Designing a minibinder against a DUF1795 domain-containing protein

The target was a DUF1795 domain-containing protein from Oscillospiraceae, possibly one domain of a longer chain.

Target sequence: MIGGNYMLQFAGGRFSAHGVSFTMPDGFYLHDEMFHPFALCCLSPNQRVYITVEIAPDGREVLSGLQALFEENPSLHPASVVRPITVNATRGYDVLYDCNNISYYQARLRFAGGQIVTCIAQCEQQSGMDLRENTAVQALLHTIRAE

Starting design, a 94-residue minibinder: GEEEKKKLMKELYKEQREQKKEMRKRFDKFMKKFEKKAKKDPKISKEQAEKKKEEYRHFRKMMMERVRNEYQMLFDKNGIEVDEEMDEILEKYL

A model of the two together, with the target as the first chain:
């Protein structure tokens, strides 16, 4: 049993927690027996992109939290600036970074009810993939909504 | 001090090991279920089943690496240096 951080419910084709929901993009499948609360993806035989989504019920400062990530963790190597984003009228911030052999993309969205959604995509660093421009990552982000 | 850091390092490696053990256990159970389903389903060829199993193994590897990176962040935050001997022990769970 994976303890502690799994709060997602699945109903009507959507995963939800704390009044926020999302769907799994086409070509993804859930491996809940291995990890909760993760959404998993393998988009094609030549793509190995993995996505996890966490929904927190109350808000922290999103910009300062992402900026502090690199100040506190020298093993993380930024590959972009922390920049503002808007997804379906929901504001947040995103960033690209590497750690060891893994490339990461992290987006944090803050909802009006105070919820913070953290979406982390990852792939092998050597693939050279731009995770921010990955269509499945963007498709998942665009399914996130308040209920 | 240094004694507190070494004690914390050992505790974090123990936690990482236990987390990776549980992930491997859940993965093995999932793979066993998949293999049974693939045998019964005439729509799944042997080639398709092997491709799916390879995808699942790669996913396990990537998530194990992510767990390692998360503990690396805790080491960074607490000024703890990596212990090569303990890292070797953890690689057995990849």

The site on the target combined strand residues, including Y50, T52, I102, Y104, Q122 and E124, with neighboring loops and helices. One patch held H31, E33, M34 and F35, and another ran from N73 to L76. The binder's first helix met the M34 patch, while its second reached from that patch across the strands to the loop around S75.

Each variant was compared with the baseline, the best design up to that point. All structures and outcomes here were computational predictions, and none was measured in an experiment.

E54→M, in the binder's second helix, ranked worse than the starting design. The glutamate had only grazed target R48, yet with methionine the binder could not be placed reliably. A negative charge near that arginine may have been useful even without a close contact.

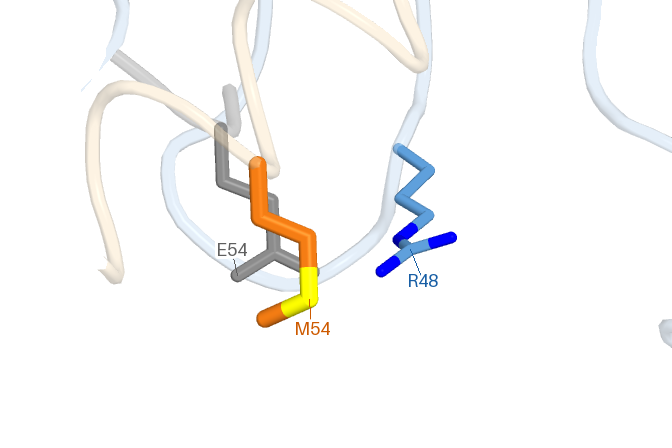
Binder E54→M beside target R48, with the old side chain in gray, the new one in orange and the target in blue. Here and below, any dashes link polar atoms that lie close in one sampled model; the discussion ignores those that don't recur across predictions.

With M62→V, predicted binding was far weaker. From the second helix, the methionine had rested against target Y50, I102, C123 and E124, with a backbone hydrogen bond to Q122. The variant had no dependable binding position. Valine is short, branches close to the backbone and suits helices poorly, so it probably could not fill the same space against the strands.

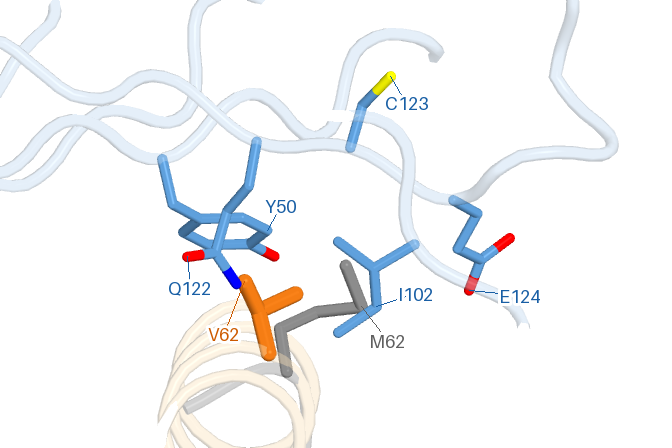
Binder M62→V, overlaid on the baseline's pose, with target Y50, I102, Q122, C123 and E124.

The neighboring replacement M63→L was predicted to be harmful. Methionine had touched the ring of target F35, and with leucine the arrangement of the complex became uncertain. Both side chains are hydrophobic, which suggested a problem of shape or reach.

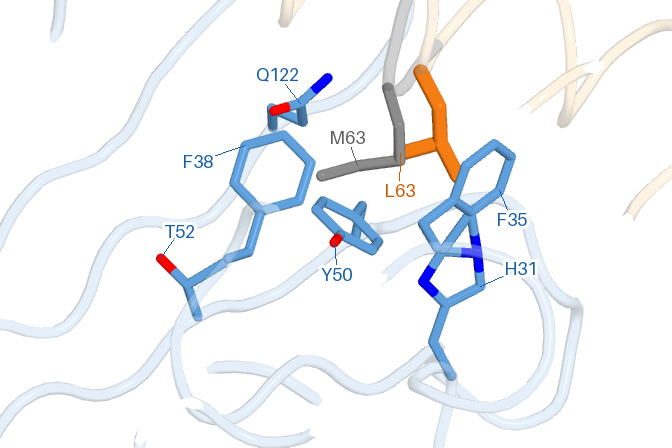
Binder M63→L among target residues including F35, Y50 and T52.

E55→F, also in the second helix, ranked far worse. The glutamate had lain at the fringe of target Y29 and Y50, and the variant found no convincing fit. Nearby tyrosines can look like partners for a new ring, but here phenylalanine may have crowded the interface or removed a useful charge.

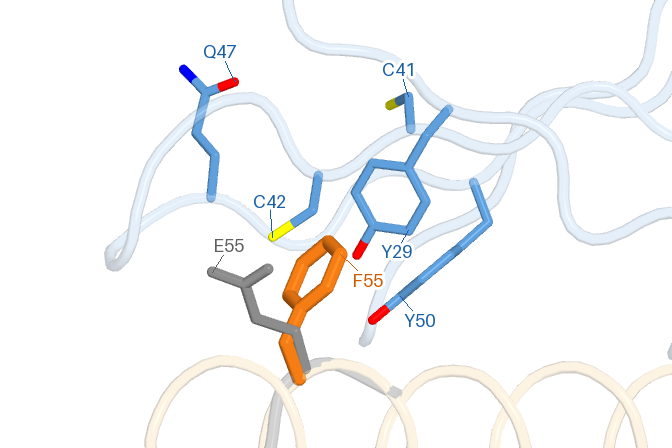
Binder E55→F, overlaid on the baseline's pose, near target Y29, C41, C42 and Y50.

E55→H was expected to give a much weaker binder. Again, no reliable contacts replaced the glutamate's faint ones with the target tyrosines. Histidine is polar, so polarity alone seemed insufficient. Both replacements exchanged a flexible acid for a rigid ring, leaving charge and shape as possible explanations.

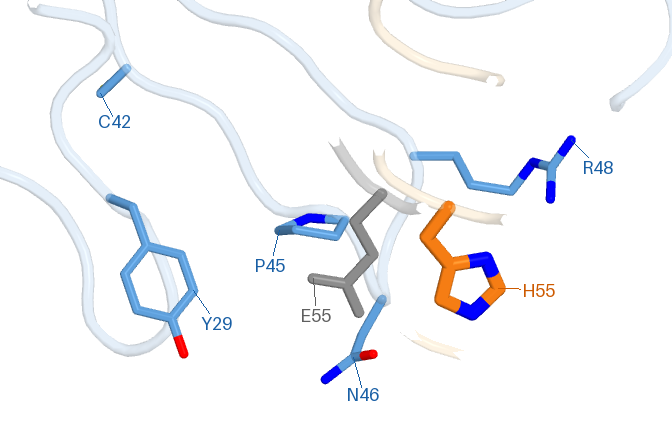
Binder E55→H near target Y29, C42, P45 and R48.

Predicted binding became far weaker with H58→E. This second-helix histidine had lain against target R48, Y50 and E124 and hydrogen-bonded to each, whereas the variant's placement was unclear. Glutamate might have paired with the arginine, but it lacked a ring and could have been repelled by target E124.

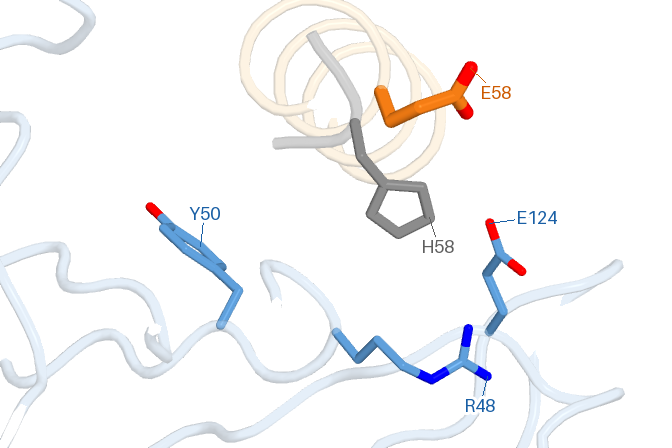
Binder H58→E with target R48, Y50 and E124.

F59→L ranked worse than the baseline. The phenylalanine, on the second helix, had nestled among target H31, M34, F35, L40 and Y50. Leucine kept H31, M34 and Y50 and reached L43, but gave up F35 and L40. Binder H58 also lost its hold on target Y50, and binder M62 parted from target I102, although binder M63 gained contact with Y50. The larger ring apparently helped seat its neighbors as well as covering hydrophobic surface.

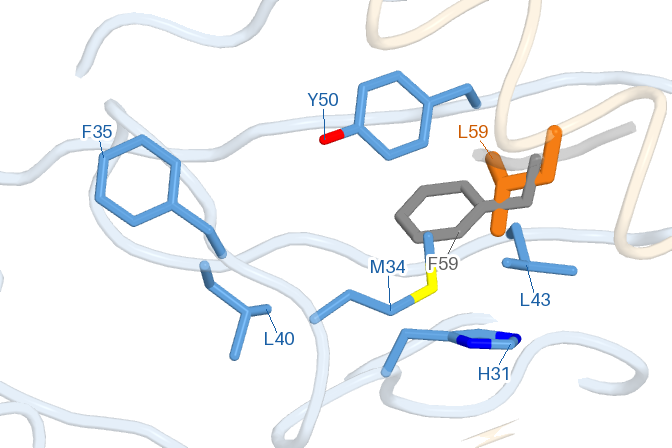
Binder F59→L among target H31, M34, F35, L40, L43 and Y50.

Farther along that helix, D76→M was predicted to be very harmful. The aspartate had sat against target P74 and S75, hydrogen-bonding to both the backbone and the side chain of S75. Methionine cannot reproduce that polar grip on a loop, which may explain why no well-defined complex emerged. The starting design remained the baseline.

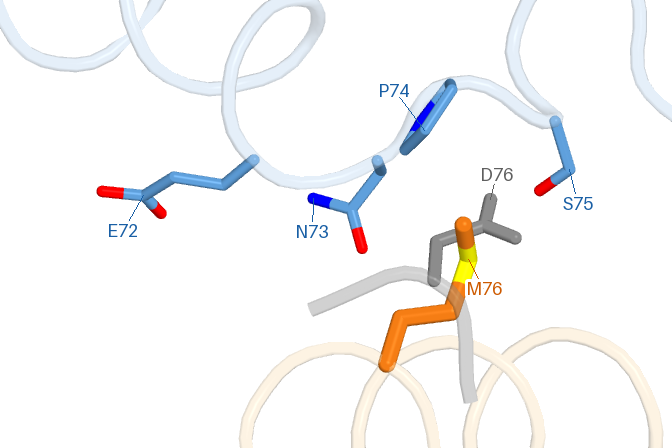
Binder D76→M beside target E72, N73, P74 and S75.

H58→Y ranked far better. Tyrosine stayed against target R48 and E124, but exchanged the histidine's hydrogen bonds to R48, Y50 and E124 for a bond to the backbone of R48. Elsewhere, binder M63 reached target Y50, binder R66 bonded to the backbone of target I120, and binder N69 settled against target Y104. Contacts from binder M23, M62 and R66 to target F35, E124 and Y104, respectively, disappeared. The longer aromatic side chain plausibly anchored the helix better by reaching a backbone group, which moves less than a side chain. Y58 was carried forward in the new baseline.

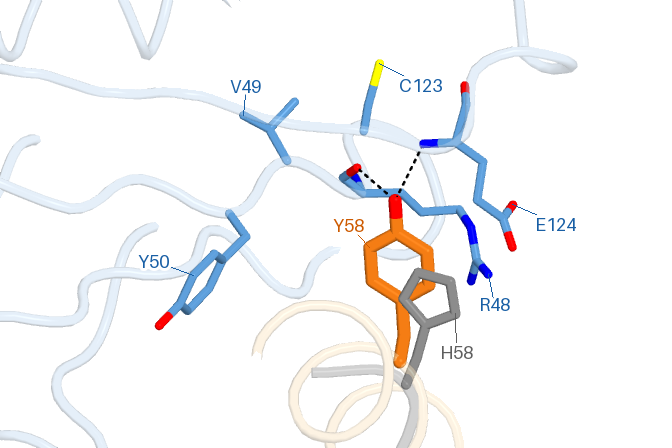
Binder H58→Y with target R48, V49, Y50, C123 and E124.

On this baseline, M62→L was expected to make a weaker binder. Leucine retained target I102 and Q122, including the backbone hydrogen bond, and touched C123, but no longer met Y50. Other contacts shifted both ways: binder N69 gained hydrogen bonds to target C99 and N100, while binder R66 lost its bond to target I120. Together with the valine result, this suggested that the position favored methionine's long, unbranched chain.

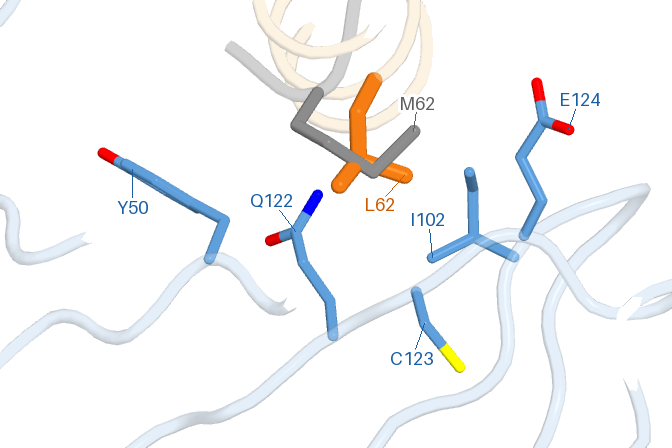
Binder M62→L with target Y50, I102, Q122, C123 and E124.

In the first helix, F27→L made predicted binding much weaker. The phenylalanine had only brushed target M34 in the baseline, yet the variant could not be positioned with confidence. So light a contact did not explain so large a loss. The ring may have helped hold the binder's own helices together.

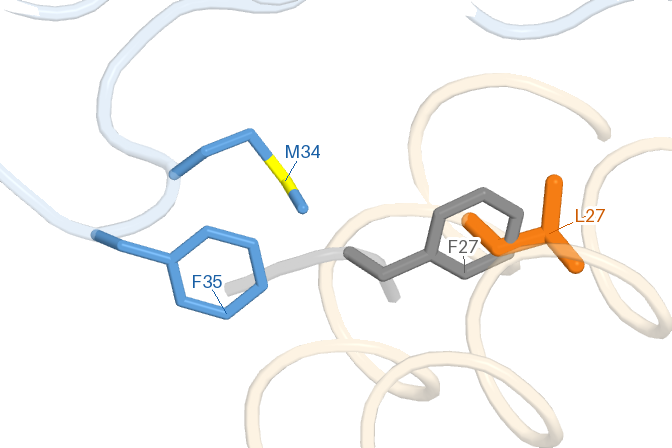
Binder F27→L near target M34 and F35.

Y58→A ranked far worse. Alanine removed the ring that had lain against target R48 and E124 and the hydroxyl available to bond with the R48 backbone, leaving the complex poorly defined. Tyrosine's advantage therefore seemed to come from what it supplied, since merely removing histidine had helped with neither alanine nor glutamate.

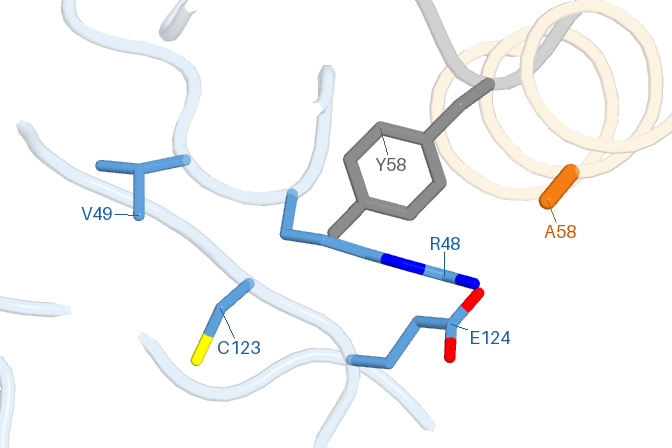
Binder Y58→A with target R48, V49, C123 and E124.

The second-helix replacement M73→V was predicted to be strongly harmful. Valine touched target N73 and L76 just as methionine had. Binder M23 even regained target F35, and binder N69 formed hydrogen bonds to target C99 and N100. These contacts did not account for the outcome, though a looser fit or a less stable helix was possible.

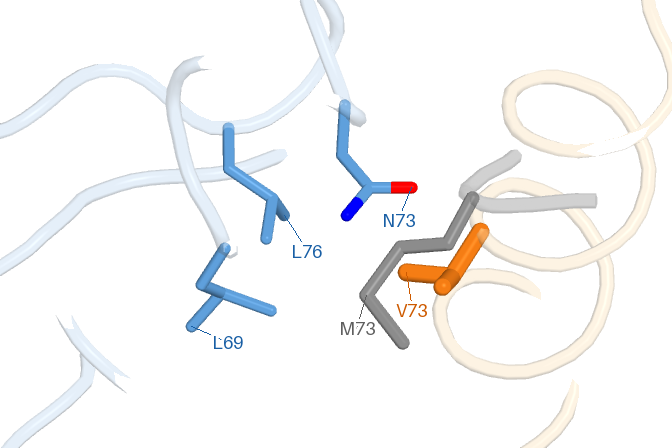
Binder M73→V beside target L69, N73 and L76.

With K20→M, in the first helix, predicted binding was stronger. Neither lysine nor methionine made a lasting contact with the target. The differences appeared on the second helix, where binder R66 gained contact with target Y50 and Y104, and binder N69 bonded to the backbone of target C99 while losing its packing against Y104. The benefit was presumably indirect, perhaps through better packing within the binder. M20 joined Y58 in the baseline.

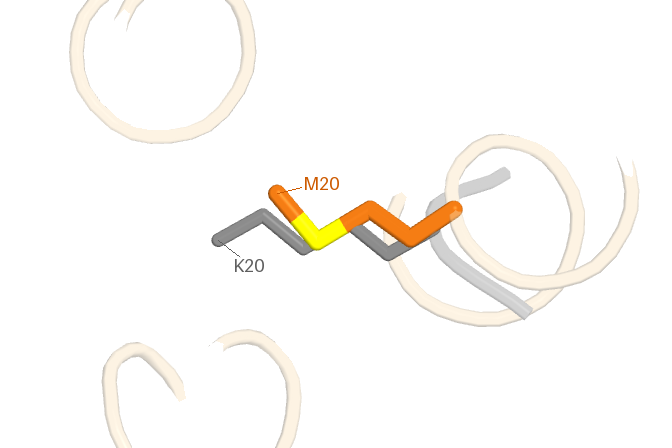
Binder K20→M, with no target residue close enough to be drawn.

F30→Y was predicted to be harmless, ranking about level with the baseline. The first-helix phenylalanine had leaned on target H31 and M34, while tyrosine had no consistent target partner. Binder F59 also lost target C41, and binder R66 lost its bond to the backbone of target I120. Those contacts appeared dispensable in this setting, but the replacement offered no gain and was not kept.

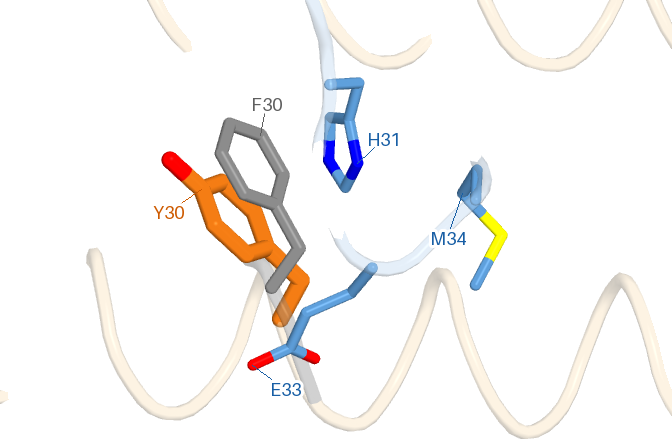
Binder F30→Y near target H31, E33 and M34.

M63→F left predicted binding essentially unchanged. Methionine had by now been touching target M34, F35 and Y50, whereas phenylalanine met only F35, and binder F59 lost contact with target C41. Contact between aromatic rings may have compensated in a way leucine could not, although leucine had been tried on an earlier baseline. M63 stayed.

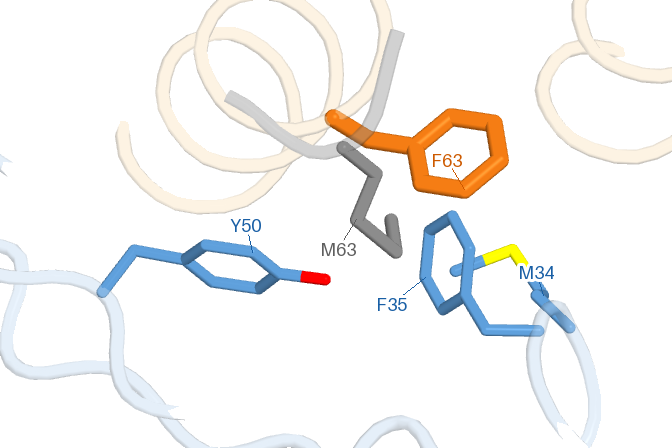
Binder M63→F with target M34, F35 and Y50.

The best design overall was H58→Y + K20→M. It ranked far better than the start, and its interface was predicted with confidence.

Final sequence: GEEEKKKLMKELYKEQREQMKEMRKRFDKFMKKFEKKAKKDPKISKEQAEKKKEEYRYFRKMMMERVRNEYQMLFDKNGIEVDEEMDEILEKYL

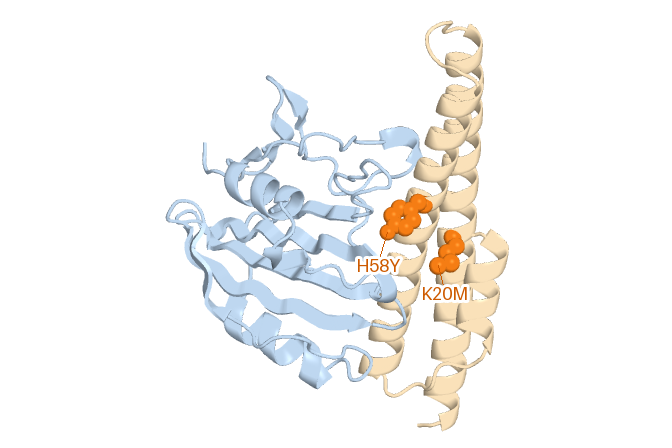
The whole final complex, with the target in pale blue, the binder in pale orange and the side chains from H58→Y + K20→M as orange spheres.

Against this target, the predictions favored a binder whose second helix carried most of the interface. They preferred tyrosine at binder position 58 to reach the backbone of target R48, phenylalanine at 59 beside target Y50, and long, flexible methionines at 62, against the strands, and at 73, against the loop. Position 63 accepted methionine or phenylalanine next to target F35, and position 76 favored aspartate's hydrogen bonds to target S75. Binder R66 and N69 supplied further hydrogen bonds to the strands, though neither was varied. On the first helix, methionine was preferred to lysine at 20 and phenylalanine to leucine at 27, while 30 tolerated phenylalanine or tyrosine.

The predictions disfavored shorter, branched side chains at binder positions 62, 63 and 73, loss of the rings at 27, 58 and 59, and exchange of the acids at 54, 55 and 76 for the hydrophobic or ring-bearing residues tried. Several sensitive positions had little contact with the target, so a residue at the edge of the modelled interface could not be assumed free to change.